The target was an ArsR family transcriptional regulator from Thioalkalivibrio nitratireducens: MGDLERLRLLTMLQEGERCVGELVGEHEKLSTVSARLQALHRARLLHRRREARHIYYRLADEHVASLLNNALEHAAERLAPPLRPIPEDDSDELPETS

The starting design was a 91-residue minibinder: SFFLRLTGKLVDKALGELHDEIKAVFTEEDLEDLEDIAEDLAYNLANNYFEEAGDDGDDDGDDDEIERIAEALIPELKESIRDIIEEKANQ

Folding the sequences together gives this model.
Amino acid sequence: MGDLERLRLLTMLQEGERCVGELVGEHEKLSTVSARLQALHRARLLHRRREARHIYYRLADEHVASLLNNALEHAAERLAPPLRPIPEDDSDELPETS
Amino acid sequence: SFFLRLTGKLVDKALGELHDEIKAVFTEEDLEDLEDIAEDLAYNLANNYFEEAGDDGDDDGDDDEIERIAEALIPELKESIRDIIEEKANQ
Repeated sequence: MGDLERLRLLTMLQEGERCVGELVGEHEKLSTVSARLQALHRARLLHRRREARHIYYRLADEHVASLLNNALEHAAERLAPPLRPIPEDDSDELPETS
Repeated sequence: SFFLRLTGKLVDKALGELHDEIKAVFTEEDLEDLEDIAEDLAYNLANNYFEEAGDDGDDDGDDDEIERIAEALIPELKESIRDIIEEKANQ
């Protein structure tokens, strides 16, 4: 999903600016990463600058970083186990063997 | 010249490897950012080329050459990417 990849890029940039090469992971293609970066830059979520032989991206401001943190915390809350899950009362419809 | 052949080869390699991705990912809205797109691609391609060739030593001379190659790639990549986007839009 393009949205997950865009979120991943924003998360990488939370710790500071990165050059394009650092943003292209081992299993990612340059054009896909560049397209994601341009979409985020067009949405004004990133700043871009060139320095010598590298192109750098960074989060546009602290407001963007705060929104990102809030979104990540919300997702983590949905993944965290509830204090008391509603049990289904049944044992194990889970695939136990194969 | 060597320089012109190298840049042409790098553009051809980029288009061969990235054509379907460029067509799938970029839209007419990206024509406004074509310079930035071409710069992203050009600098990464040039850096990777010297890393793969990585031969005349591990020295700083490559940095100037990398920048020079990337700058030469930009106008050619812009034209090629523009053509791909516009062809897609006319279909």

The site combined a helical face of the target, including L30, S34, A35, Q38 and R42, with strands and a loop bearing R48, R50 and R53. The binder lay against it mainly through helix 2, flanked by helices 1 and 3. All structures and outcomes here were computed, and none was checked by experiment. Below, residues belong to the binder unless marked as the target's.

## Design 1

D30->Y in helix 2, with I66->V in helix 3, outperformed the starting design in silico. D30 had only grazed target R42, whereas the tyrosine packed against target A35 and Q38 and hydrogen-bonded to the backbone of the former. V66 rested on target R53, as the isoleucine had. The tyrosine seemed the likelier contributor, though it was never tested alone. Both substitutions were kept.

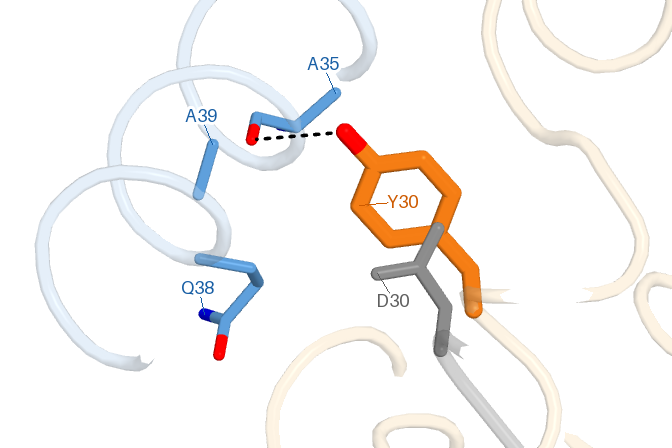
D30->Y beside target A35, Q38 and A39, with the old side chain gray, the new one orange and target residues blue. Throughout, dashed lines are the polar contacts of just the one model drawn; the description keeps to bonds found in a majority of the models.

## Design 2

I37->S, N47->R and V66->Q underperformed the best design so far by a wide margin. The model could no longer place the binder reliably. I37 had packed on target Q38, while N47 had hydrogen-bonded to target R53 and V66 had leaned on it. Losing nonpolar surface or setting arginine beside arginine could each have hurt. None was retained.

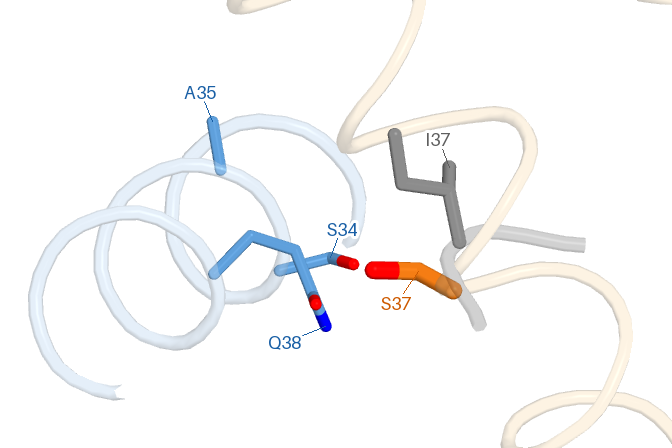
I37->S near target S34, A35 and Q38, with the variant overlaid on the earlier pose.

## Design 3

E29->D in helix 2 and D62->R in helix 3 underperformed in silico and were dropped. Before and after, these positions merely brushed target R42 and R53, respectively. N47, however, traded a hydrogen bond to target R53 for packing, perhaps because the added positive charge disturbed that arginine.

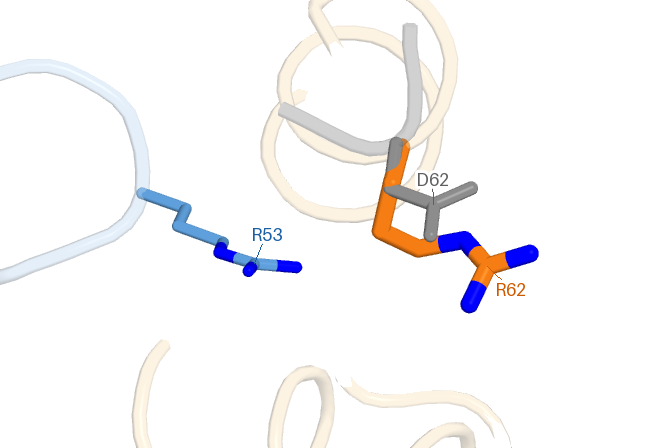
D62->R beside target R53.

## Design 4

With E21->W and N44->I, the design heavily underperformed and was set aside. No dependable pose emerged. E21, in helix 1, had packed on target K29 and S31 and hydrogen-bonded to target T32, a polar arrangement that tryptophan might not fit. N44, in helix 2, had touched target L30. Either substitution could have been responsible.

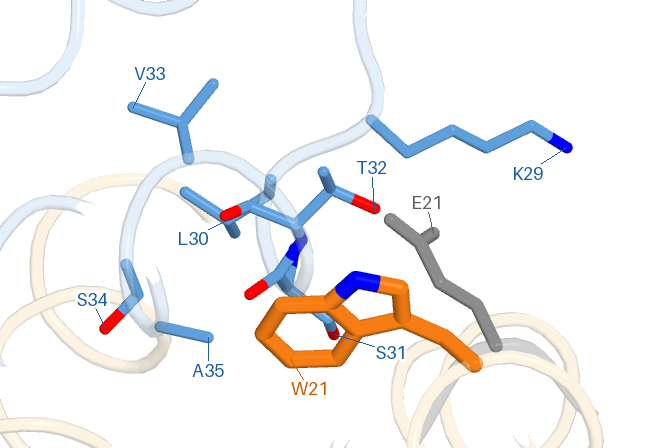
E21->W near target K29, S31 and T32, with the variant overlaid on the earlier pose.

## Design 5

L18->A, E39->D and E71->A greatly underperformed in silico, leaving the pose uncertain. L18 had hardly reached target S31, but E39 and E71 had formed salt bridges with target R48 and R50, respectively. Shortening one acid and removing the other plausibly weakened the hold on the target's strands. All were discarded.

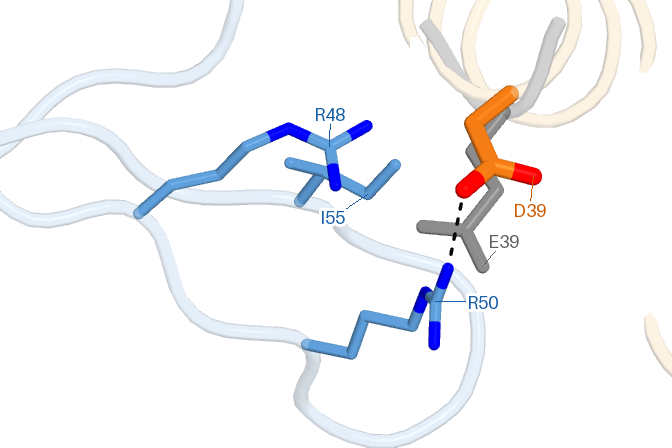
E39->D near target R48, R50 and I55.

## Design 6

E29->K, D36->E and E71->R underperformed severely and were rejected. The binder's placement was unreliable. The charge reversals put positive side chains where acids had faced target R42 and R50, which may have caused repulsion. D36 had met target R48 through packing, a salt bridge and a backbone hydrogen bond, a fit that the longer glutamate might have strained.

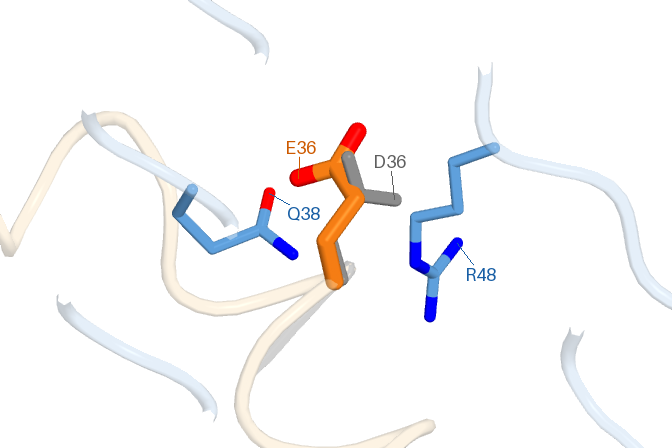
D36->E near target Q38 and R48.

## Design 7

E17->N, in helix 1, performed about level with the best design so far. Neither residue had a lasting contact with the target, and new packing between D33 and target Q38 brought no evident benefit. The substitution was not adopted.

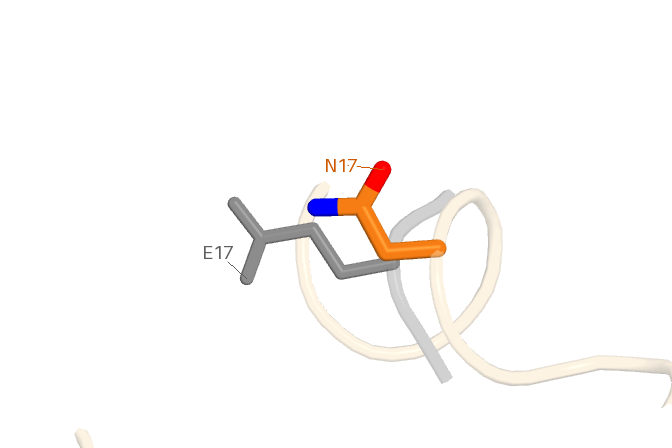
E17->N, with no target residue close enough to be drawn.

## Design 8

N44->F outperformed the best design so far in silico and was carried forward. The asparagine had reached only target L30, while the phenyl ring spread across target V20, G21, V24 and L30. As the sole substitution it earned the credit, probably by covering a nonpolar patch that asparagine was too small and polar to fill.

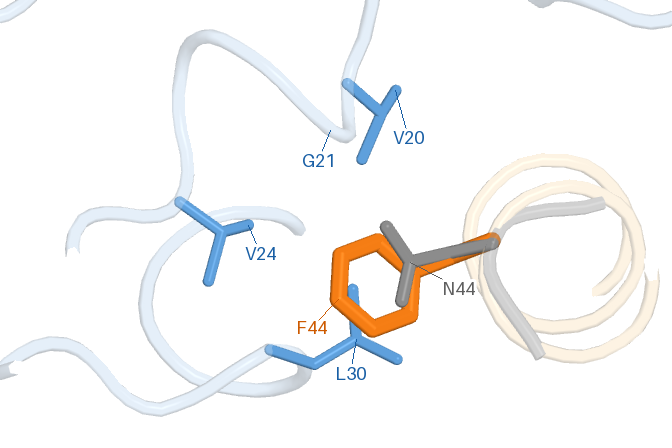
N44->F among target V20, G21, V24 and L30.

## Design 9

D36->N, D59->E and D62->A together outperformed the best design so far, and all were kept. N36 gave up the salt bridge to target R48 but preserved the packing and backbone hydrogen bond, adding hydrogen bonds to target Q38 and R48. An amide both donates and accepts such bonds, which may have suited this spot. Position 59 stayed clear of the target, position 62 still skimmed target R53, and E21 gained a hydrogen bond to target S31. The individual contributions were not separated.

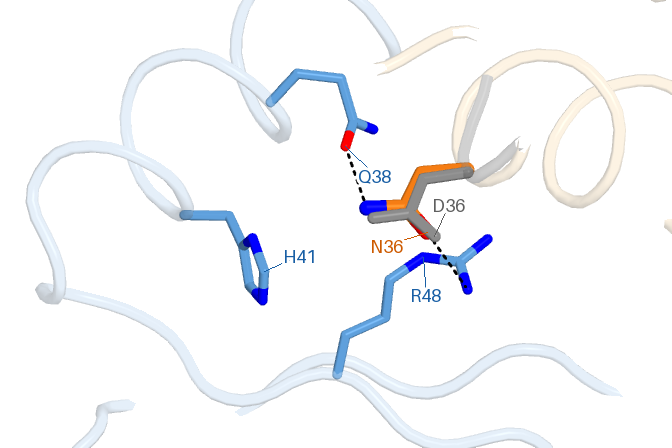
D36->N beside target Q38, H41 and R48.

## Design 10

E17->N paired with L41->A underperformed in silico and was dropped. L41, in helix 2, had packed against target L30, which alanine scarcely reached, and E29 lost a backbone hydrogen bond to target R42. Position 17 remained out of contact and had been neutral earlier, so suspicion fell on the missing leucine.

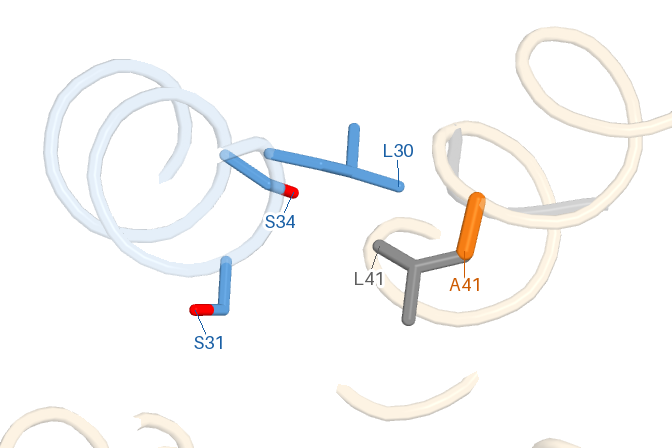
L41->A near target L30, S31 and S34.

## Design 11

Combining E17->N with I37->V gave a design that underperformed by far. Valine still packed on target Q38, and position 17 made no steady contact. Farther away, E39 lost its packing on target R48, Y43 its packing on target H54, and E71 its salt bridge to target R50. The local contacts did not explain these losses. The pair was discarded.

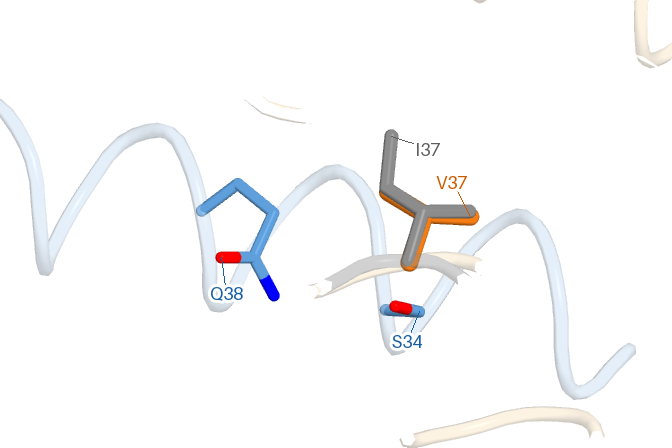
I37->V beside target S34 and Q38.

## Design 12

G8->E and K13->E in helix 1, with K78->L in helix 3, sharply underperformed in silico. None touched the target consistently before or after, yet the pose shifted and E21 came away from target K29 and S31. The effect was presumably indirect, perhaps through the binder's own charge or helix packing. None was kept.

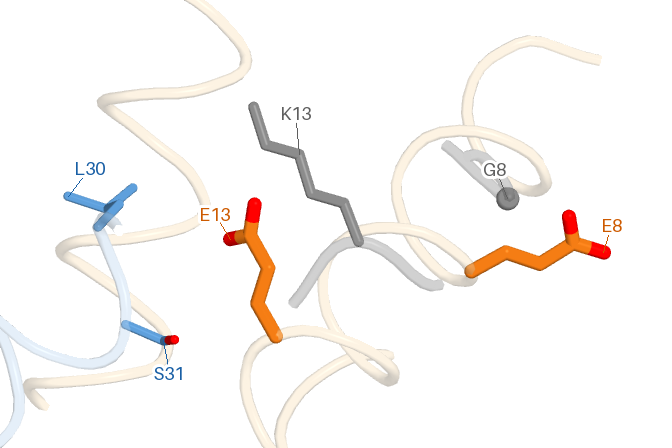
K13->E and G8->E, with target L30 and S31 drawn and the old binder overlaid on the new pose.

## Design 13

V25->A and L41->A underperformed the best design so far and were abandoned. At the end of helix 1, A25 touched target S31 where valine had touched target T32. A41 again barely reached target L30, and E29 again lost its backbone hydrogen bond to target R42. The resemblance to design 10 pointed toward position 41.

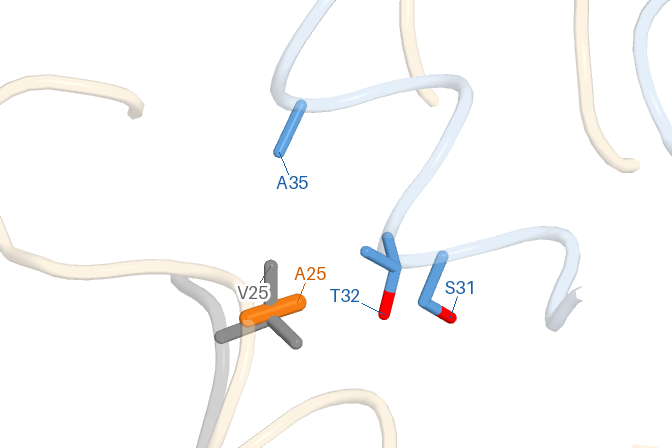
V25->A near target S31, T32 and A35.

## Design 14

I37->V, this time with S80->G in helix 3, outperformed the best design so far in silico. Both were kept. V37 preserved the packing on target Q38, and position 80 lay away from the interface. E21 moved from target S31 toward target T32, and E29 lost its backbone hydrogen bond to target R42. These contacts offered no clear reason for the gain, and given design 11, valine could not be called beneficial in itself.

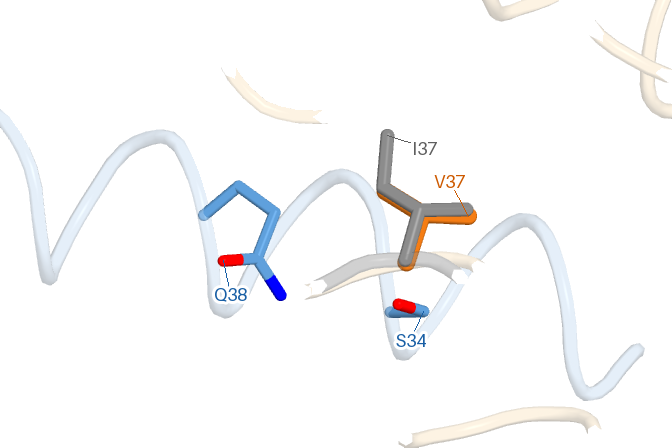
I37->V next to target S34 and Q38.

## Design 15

F26->L with N36->G underperformed drastically and was rejected. The model found no convincing pose. F26, in the loop after helix 1, had covered target S31 and A35, and N36 had linked target Q38 and R48. Leucine offered less surface, while glycine removed the amide and may have loosened helix 2.

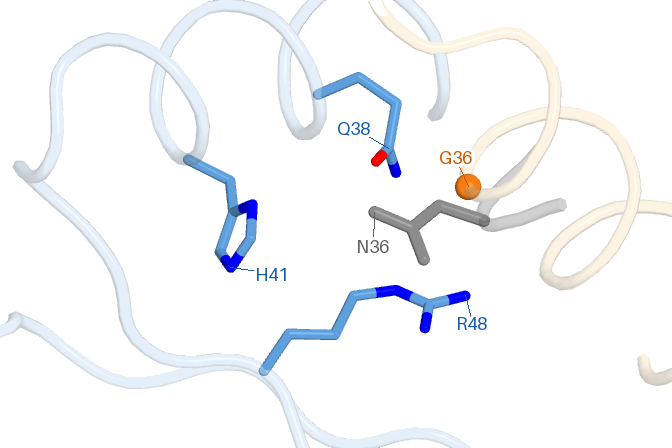
N36->G near target Q38, H41 and R48.

## Design 16

On its own, L45->F greatly underperformed in silico and was not retained. The leucine, in helix 2, had made no steady target contact, whereas the ring reached target L30. E29 regained its backbone hydrogen bond to target R42, but D33 stopped packing on that arginine. Crowding beside L41 and F44 was conceivable, although the contacts did not account for so large a drop.

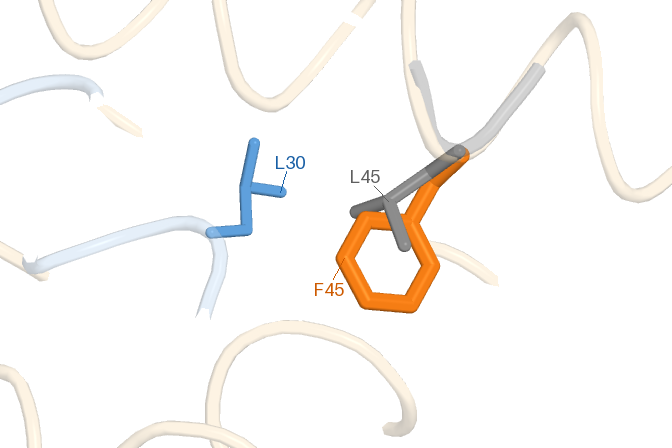
L45->F beside target L30.

## Design 17

G8->E, E17->N and L41->A fell far short of the best design so far in silico and were discarded. E8 stayed off the target, N17 grazed target K29, and A41 still packed on target L30. F44 picked up target V20, but E21 lost its packing on target T32 and Y30 let go of target A35. The interface seemed to have rearranged, with no single substitution clearly to blame.

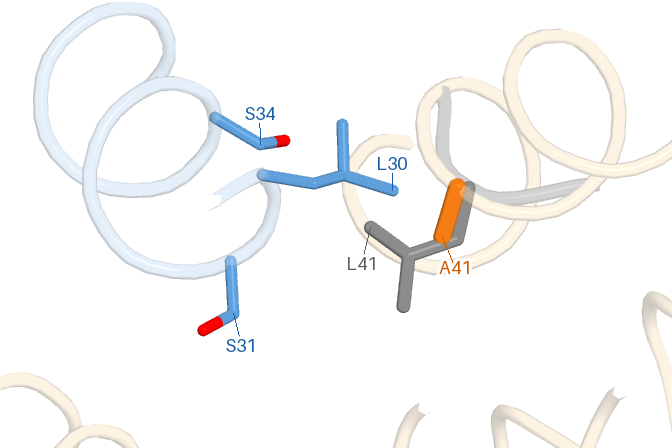
L41->A beside target L30, S31 and S34.

## The final design

Design 14 was the best overall: SFFLRLTGKLVDKALGELHDEIKAVFTEEYLEDLENVAEDLAYFLANNYFEEAGDDGDEDGADDEVERIAEALIPELKEGIRDIIEEKANQ

It carried D30->Y, D36->N, I37->V, N44->F, D59->E, D62->A, I66->V and S80->G. It far outperformed the start in silico, and its interface was predicted with confidence.

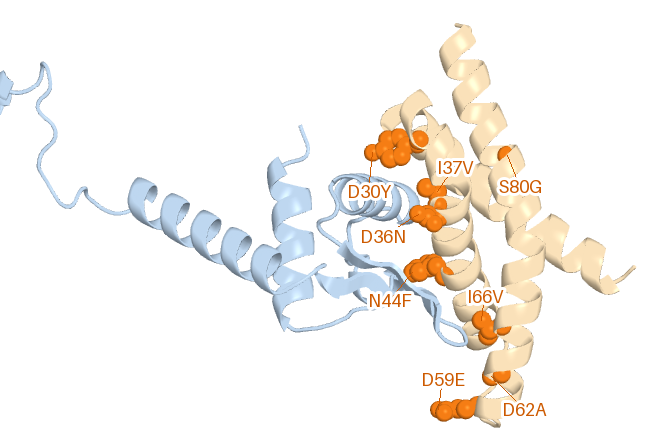
The final complex, with the target pale blue, the binder pale orange and side chains that differ from the start as orange spheres.

## What the target wanted

The predictions favored nonpolar cover for the target's helical face. The clearest case was F44 over target G21, V24 and L30, with L41 alongside. F26 and Y30 supplied aromatic surface at target A35, and isoleucine or valine at position 37 packed on target Q38.

They also favored acids opposite the target's arginines: E29 and D33 at target R42, E39 and D40 at target R48, E71 at target R50, and D63 at target R53. Hydrogen bonds completed the interface, from N36 to target Q38 and R48, Y43 to target R50, N47 to target R53, and E21 to target T32. D40 also bonded to target S34, Q38 and Y57, though neither it nor D33, Y43 or D63 was ever varied.

The predictions disfavored phenylalanine at position 45. On the weaker evidence of combined substitutions, they also argued against positive charges near the target's arginines, alanine at 41, glycine at 36 and glutamate at 8, even though that last position lay outside the interface.